The target is a SnoaL-like domain-containing protein from Phyllobacteriaceae.

Target sequence: MKLTRRAVTAASGGLLVAPATAWGAASDTELRRELEAAVEAFFAGWASGDWSAFLDRCDETMTFQFPVGEQRGRHEPPNGKRALAAWTAAHKAQGNRITESIVDLKLFASDWIIICDRGSGTIGGGPYTGLHALFMRAGPTGRLIEFREYFGDIAT

Starting nanobody, numbered sequentially along the chain: QVQLQESGGGLVQAGGSLRLSCAASGNDLFFWLVGWYRQAPGKERELVASIVFRTYTNYADSVKGRFTISRDNAKNTVYLQMNSLKPEDTAVYYCAANERVVVLGGIDFPGGSEYWGQGTQVTVSS

Modelled complex:
């Protein structure tokens, strides 16, 4: 007889009885806490130029992507974290900072958090204001396995 | 609309402790700057402590080492733990929140929407 992994209400190969246990809720709570901590570390990295706390939350197997813009590209494992680290190091070296934000969307969807904000600071020695959409996905350890960002002025 | 409800004020002897709570409804304040302010009779309102996210805190010099601001995001609640209370801590304590956050170094509320609770009295007897 072949064992297959299924949802909680299926065969006995996996997880728990659904109705009495907050199994999914407890797991969702921990995952959401990890995703929120990654967002906090990202915003702190922008504010301080010290990206180490954010990069420590990134899994070595992560994918990193800018889908549009001057630096568009998709960096798959094993290069994803390395490319992200290079991007953060370049902003630090240039003295770029985003120190203020208004967040107008925060969504959890499965193992993702999605943040939309309007951030303000200094880029390239001049004032910066931009619109950002951040997509972060956590893996089994709670570390990020995907980071994707759309940014800039997408107005019309 | 965000609403803020303070609780936990009261009368306490000098050297004692109180914990103030600021429960928020109407929005998730995780990305908001939340602060405790106080106003003693005849004085201007002053910042006591502020927090953004879980770990980015700021304190007035007069309360450093005695007061701790914290939050429980699941309850959408911000706390002020006040230890080693002194008579000069006697004031009405207000919770306030602002949607625009300054992640590092901000101690004043910037522009943007600003919300205040009604205040809770803390009285420290000698």
């Amino acid at each position: 007889m072949k064992l297959t992994r299924r949802a909680v209400t299926a065969a006995s190969g996996g997880l728990l009885v659904a109705p009495a246990t907050a199994w999914g809720a407890a797991s969702d709570t921990e995952l959401r806490r990890e995703l929120e901590a990654a967002v906090e570390a990202f915003f702190a990295g922008w504010a301080s130029g010290d990206w180490s706390a954010f990069l420590d939350r990134c899994d070595e197997t992560m994918t990193f992507q800018f889908p549009v813009g001057e630096q568009r590209g998709r960096h798959e494992p094993p290069n994803g974290k390395r490319a992200l680290a290079a991007w953060t190091a370049a902003h630090k070296a240039q003295g770029n900072r985003i120190t203020e934000s208004i967040v107008d969307l925060k969504l959890f969807a499965s193992d993702w958090i999605i943040i939309c904000d309007r951030g303000s600071g200094t880029i390239g020695g001049g004032p910066y204001t931009g619109l950002h959409a951040l997509f972060m996905r956590a893996g089994p350890t709670g570390r990020l396995i995907e980071f994707r960002e759309y940014f800039g002025d997408i107005a019309t | 609309q965000v609403q803020l409800q303070e609780s936990g004020g009261g009368l306490v002897q000098a050297g004692g402790s109180l914990r103030l709570s600021c429960a928020a409804s109407g929005n998730d304040l995780f990305f908001w700057l939340v602060g405790w302010y106080r106003q003693a009779p005849g004085k201007e309102r002053e910042l006591v402590a502020s927090i953004v996210f879980r770990t980015y805190t700021n304190y007035a010099d007069s309360v450093k080492g005695r007061f701790t601001i914290s939050r429980d995001n699941a309850k959408n609640t911000v706390y002020l733990q006040m230890n080693s209370l002194k008579p000069e801590d006697t004031a009405v304590y207000y919770c306030a929140a602002n949607e625009r956050v300054v992640v590092l170094g901000g101690i004043d509320f910037p522009g943007g929407s600003e919300y205040w609770g009604q205040g809770t009295q803390v009285t420290v007897s000698s």

All structures and binding effects here are predictions drawn from modelled interfaces, not measurements.

## Mutant 1: R100N and L104F

Problem: In the binder's CDR3, R100 forms a salt bridge with target E100 and touches I102, while L104 rests on target A47 and S48. What would you anticipate from R100N with L104F?

Solution: An improvement in predicted binding. N100 touches target V103 and hydrogen-bonds to it, backbone to backbone. F104 covers helix residues F43, A44 and A47 and makes a backbone bond with strand residue T99. Binder F30 gains contact with target V39, E40 and K106, although binder T55 loses a hydrogen bond to E40.

CDR3 appears to slide by one residue: the backbone bond to target S101 passes from binder V101 to V102, which leaves target E100. The larger ring may cover the hydrophobic helix face better, but neither change is tested alone. This mutant becomes the parent sequence.

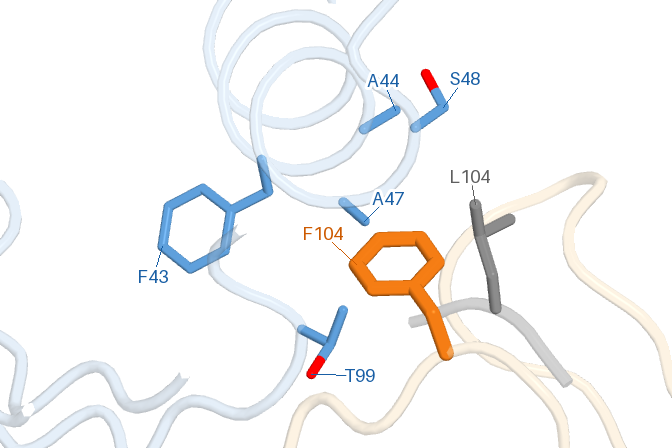
L104F beside target F43, A44, A47 and T99, with the old side chain gray, the new one orange and target residues blue. Throughout, dashed lines are the polar contacts of just the one model drawn; the text follows the consensus of the predictions, so the two can differ.

## Mutant 2: V102I and V103R

Problem: Binder V102 touches target F43 and pairs its backbone with S101, while binder V103 lies against target E100. Do V102I and V103R improve predicted binding?

Solution: No, it is far worse, and no reliable complex emerges. Extra bulk may disturb the backbone pairing, but either change could be responsible.

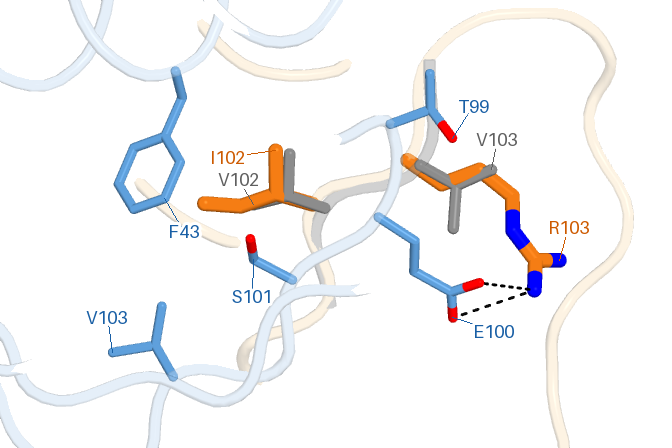
V102I and V103R near target F43, E100 and S101.

## Mutant 3: R54S

Problem: R54, in the binder's CDR2, forms a salt bridge with target E40. Does R54S gain or lose predicted affinity relative to the parent sequence?

Solution: Neither, as predicted affinity stays about the same. S54 makes hydrogen bonds to E40, one involving backbone, which seem to compensate for the lost charge pair. The parent sequence keeps R54.

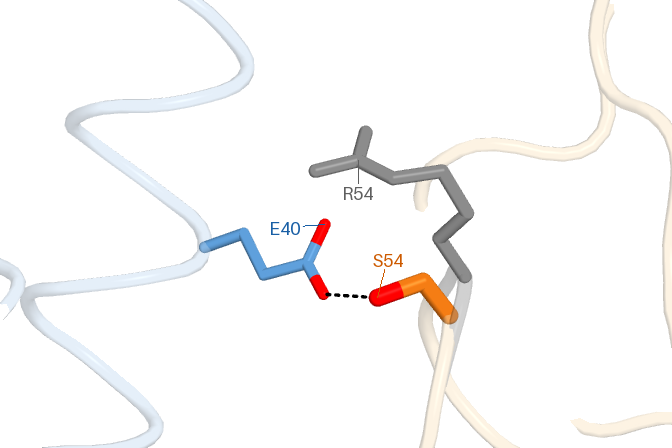
R54S beside target E40.

## Mutant 4: F31L

Problem: F31, in the binder's CDR1, nestles among target V39, F43, V103, K106 and I115. Should F31L go into an affinity-maturation round?

Solution: No, it is predicted to undermine binding. L31 still reaches F43, V103 and K106 but misses V39 and I115, and binder F30 loses touch with target E40. Leucine is hydrophobic but probably too small to fill this pocket between helix and strands.

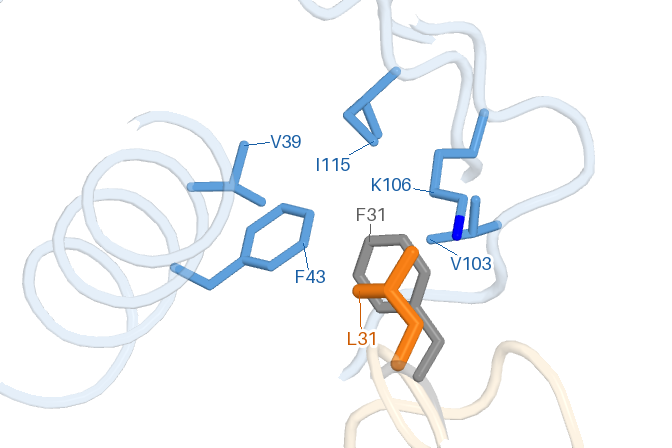
F31L among target V39, F43, V103, K106 and I115.

## Mutant 5: F53W, Y56F, V102I and F104L

Problem: Binder F53 leans on target E40 and F43, Y56 on E40 and A44, V102 on F43, and F104 on F43, A44 and A47. With F53W, Y56F, V102I and F104L, would the modelled binder hold on more firmly?

Solution: No, far less firmly, with no credible docking. Each change looks conservative, but together they reshape much of the surface around target F43, where fit may matter as much as hydrophobicity.

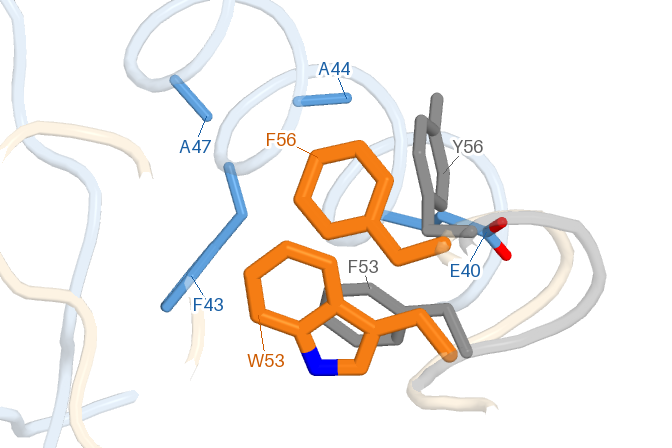
F53W and Y56F on the parent's pose, near target E40, F43 and A44.

## Mutant 6: N100D

Problem: Binder N100 touches target V103 and shares a backbone hydrogen bond with it. Is the N100D mutant a stronger binder in the model?

Solution: No, it is predicted to be far weaker, and its placement is uncertain. Aspartate has nearly the same shape as asparagine, so the likely cost is a negative charge held against a nonpolar valine.

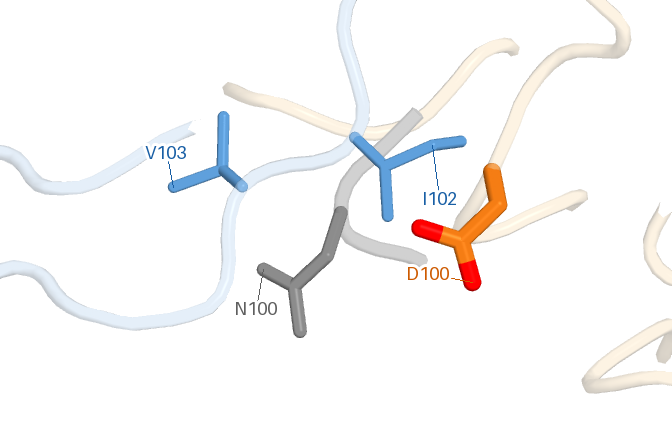
N100D on the parent's pose, beside target I102 and V103.

## Mutant 7: F31D

Problem: Binder F31 occupies the pocket lined by target V39, F43, V103, K106 and I115. What would you anticipate from F31D?

Solution: A steep decline in predicted binding, leaving no trustworthy pose. Although target K106 offers a positive charge, most of the pocket is oily. Aspartate presumably fills even less of it than leucine and is costly to strip of water.

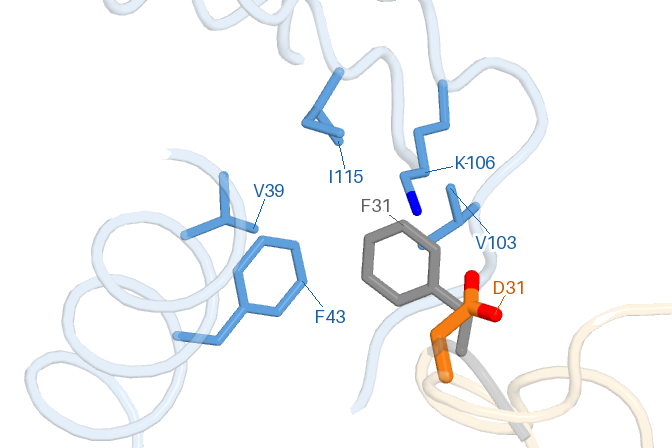
F31D on the parent's pose, among target V39, F43, V103, K106 and I115.

## Mutant 8: F53G

Problem: The ring of binder F53 lies against target E40 and F43. Does F53G improve predicted binding?

Solution: No, it is far worse, and the model cannot settle on a complex. Glycine removes the whole side chain, probably uncovering the helix and perhaps loosening CDR2.

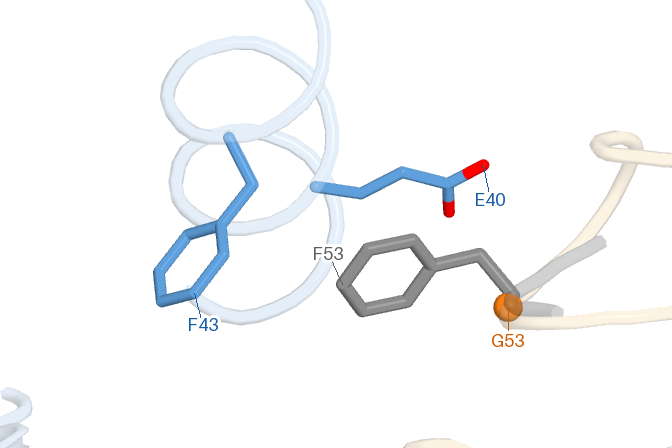
F53G on the parent's pose, beside target E40 and F43.

## Mutant 9: Y56V and F104L

Problem: Binder Y56 contacts target E40 and A44, and F104 covers F43, A44 and A47. Does combining Y56V and F104L gain or lose predicted affinity?

Solution: It loses a great deal, and no dependable pose remains. Both rings flanking target A44 give way to smaller side chains, which likely leaves this flat patch poorly covered. Their separate effects are unknown.

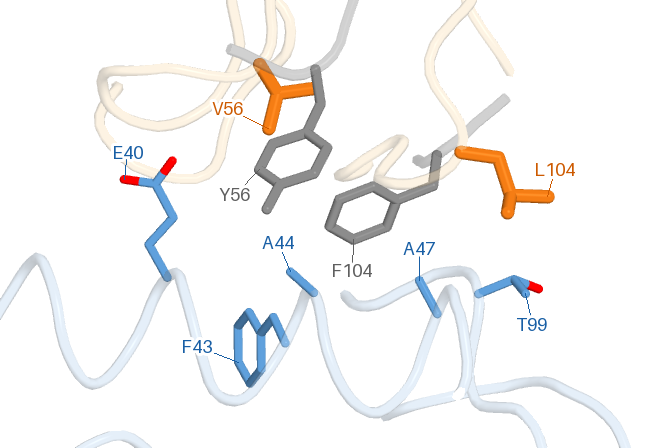
F104L and Y56V near target E40, F43, A44 and A47.

## Mutant 10: D28S and F104T

Problem: In CDR1, binder D28 forms a salt bridge with target K106 but sits near the like charge of E36. Binder F104 rests on the helix at F43, A44 and A47. Should D28S with F104T go into affinity maturation?

Solution: No, the pair is predicted to undermine binding severely, with no convincing interface. Any relief from repulsion is plausibly outweighed by losing the salt bridge, the aromatic ring or both.

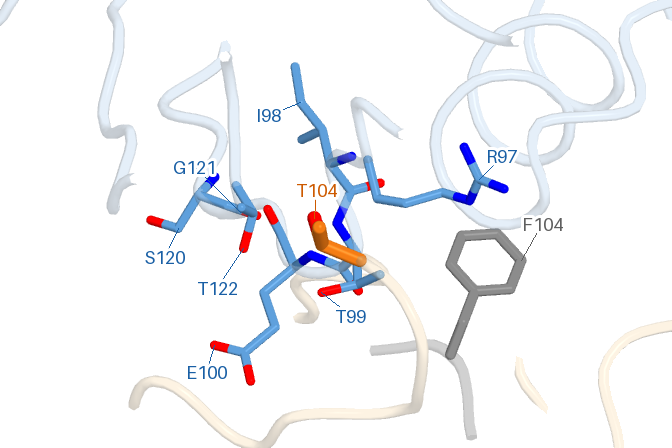
F104T on the parent's pose, with target residues including I98, T99 and E100.

## Mutant 11: R54P, N100K, V103D and F104L

Problem: Binder R54 pairs with target E40, N100 with target V103, and F104 with the helix and T99, while binder V103 touches target E100. With R54P, N100K, V103D and F104L, would the modelled grip be firmer?

Solution: No, it is far less firm, and the binder has no clear placement. Aspartate could repel target E100, lysine brings charge beside a valine, proline constrains CDR2, and leucine replaces a ring. No single cause can be picked out.

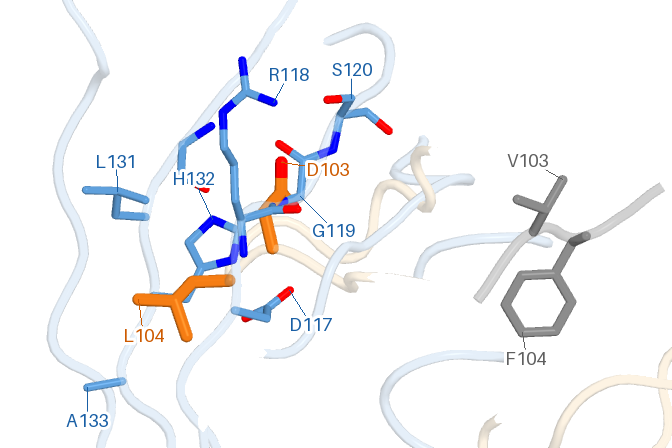
F104L and V103D on the parent's pose, with target residues including R118, S120 and H132.

## Mutant 12: F31V, F53P, R54D and Y56I

Problem: Binder F31 fills the pocket beside target F43, while F53, R54 and Y56 all contact target E40. Is a mutant with F31V, F53P, R54D and Y56I a stronger predicted binder?

Solution: No, it is much weaker, with no reliable docking. Three aromatic rings disappear and an acid faces target E40, any of which might contribute.

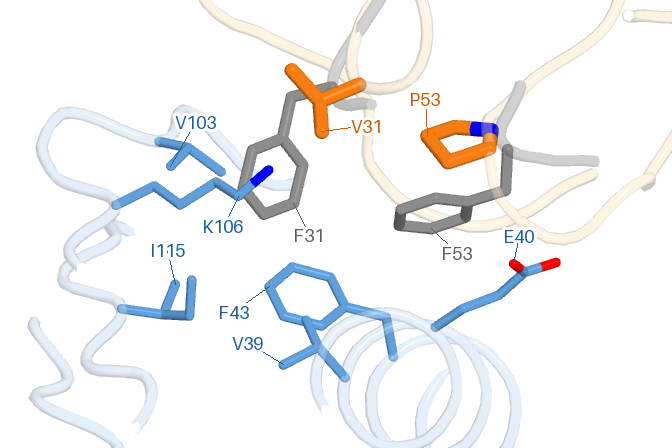
F31V and F53P on the parent's pose, near target V39, E40, F43 and I115.

## Mutant 13: R54S, V103R, I107Y and G111S

Problem: Binder R54 forms a salt bridge with target E40, and binder V103 touches target E100. I107 and G111, in CDR3, make no lasting target contact. What would you anticipate from R54S, V103R, I107Y and G111S?

Solution: An improvement in predicted binding. R103 forms a salt bridge with target E100, and S54 hydrogen-bonds to E40. Y107 and S111 still make no steady contact, while binder F30 and V101 lose touch with target E40 and I102, respectively.

The new charge pair is a plausible reason, since R54S alone is neutral, but indirect effects of the other changes remain possible. Arginine can evidently be accommodated here, casting suspicion on V102I or its combination with V103R in mutant 2. All four changes enter the parent sequence.

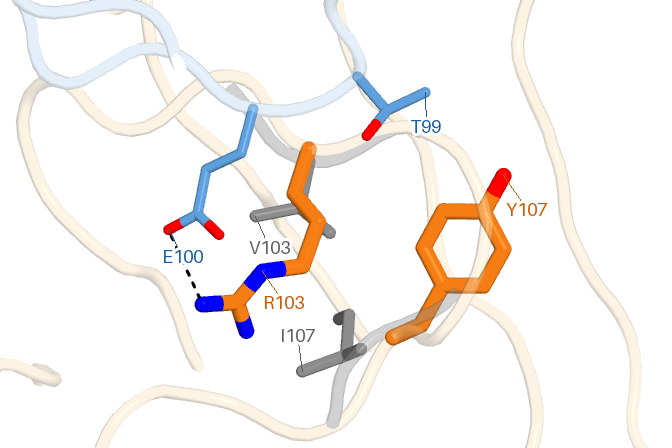
V103R and I107Y, shown with target T99 and E100.

## Mutant 14: Y56R and V102D

Problem: Binder Y56 rests on target E40 and A44, while V102 touches F43 and pairs with the S101 backbone. Do Y56R and V102D improve predicted binding?

Solution: No, it is far worse, and no credible complex forms. Arginine might pair with E40, but it replaces a ring, and aspartate puts charge against hydrophobic F43. Either could be the problem.

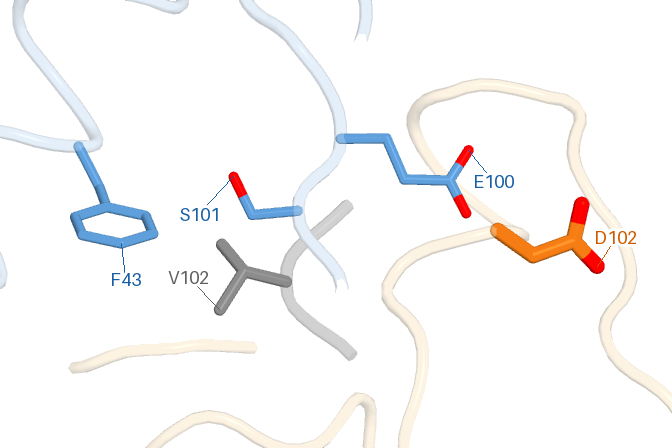
V102D on the parent's pose, near target F43, E100 and S101.

## Mutant 15: V102I

Problem: Binder V102 sits between target F43 and its backbone partner, S101. Does V102I alone gain or lose predicted affinity?

Solution: It loses predicted affinity. I102 keeps the backbone bond and touches target F43, S101 and V103, but binder F31 loses contact with F43, and F30 with K106. The extra carbon seems to crowd CDR1 out of position, which may also contribute in mutants 2 and 5.

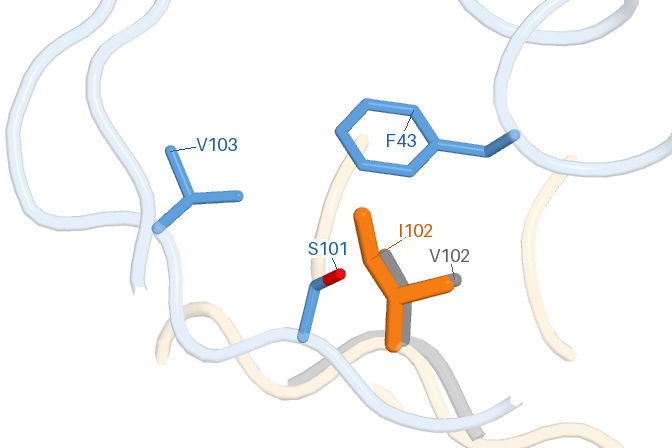
V102I beside target F43, S101 and V103.

## Mutant 16: V34L

Problem: V34, in the binder's CDR1, has no persistent contact with the target. Should V34L go into affinity maturation?

Solution: Yes, it is predicted to boost binding, and the change is kept. L34 has no persistent target contact either, so the contacts do not explain the gain. Better support for the binding loops is one possibility.

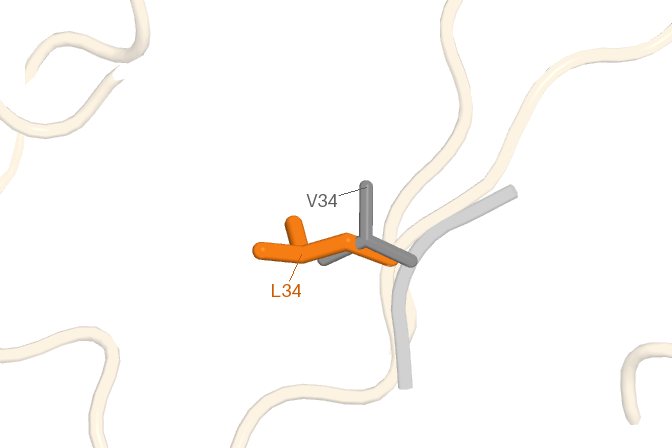
V34L, with no target residue close enough to draw.

## What the predictions favor

The best design is mutant 16, which carries V34L, R54S, R100N, V103R, L104F, I107Y and G111S. It is predicted to bind far better than the starting nanobody, though its modelled interface is only moderately certain.

Final sequence: QVQLQESGGGLVQAGGSLRLSCAASGNDLFFWLLGWYRQAPGKERELVASIVFSTYTNYADSVKGRFTISRDNAKNTVYLQMNSLKPEDTAVYYCAANENVVRFGGYDFPSGSEYWGQGTQVTVSS

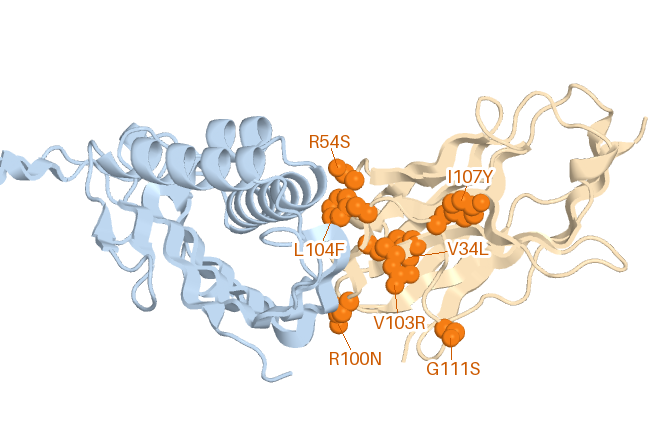
The final complex, with the target pale blue, the binder pale orange and side chains that differ from the start as orange spheres.

The predictions favor aromatic cover around target F43. Binder F31 fills the pocket between helix and strands better than leucine or aspartate, and F53 fares far better than glycine. F30, Y56 and F104 extend that cover along the helix, though none is changed in isolation.

Along the target strand, the favored CDR3 makes backbone hydrogen bonds through positions 100, 102 and 104. It does better with neutral asparagine than aspartate at 100, and with valine than isoleucine at 102. Around the edge, binder D28 pairs with target K106, R103 pairs with target E100, and either serine or arginine at 54 suits target E40. Leucine is preferred to valine at binder position 34, away from the contacts.

The changes to avoid are those that shrink the aromatic side chains, put charge against the hydrophobic patch or add bulk at binder position 102.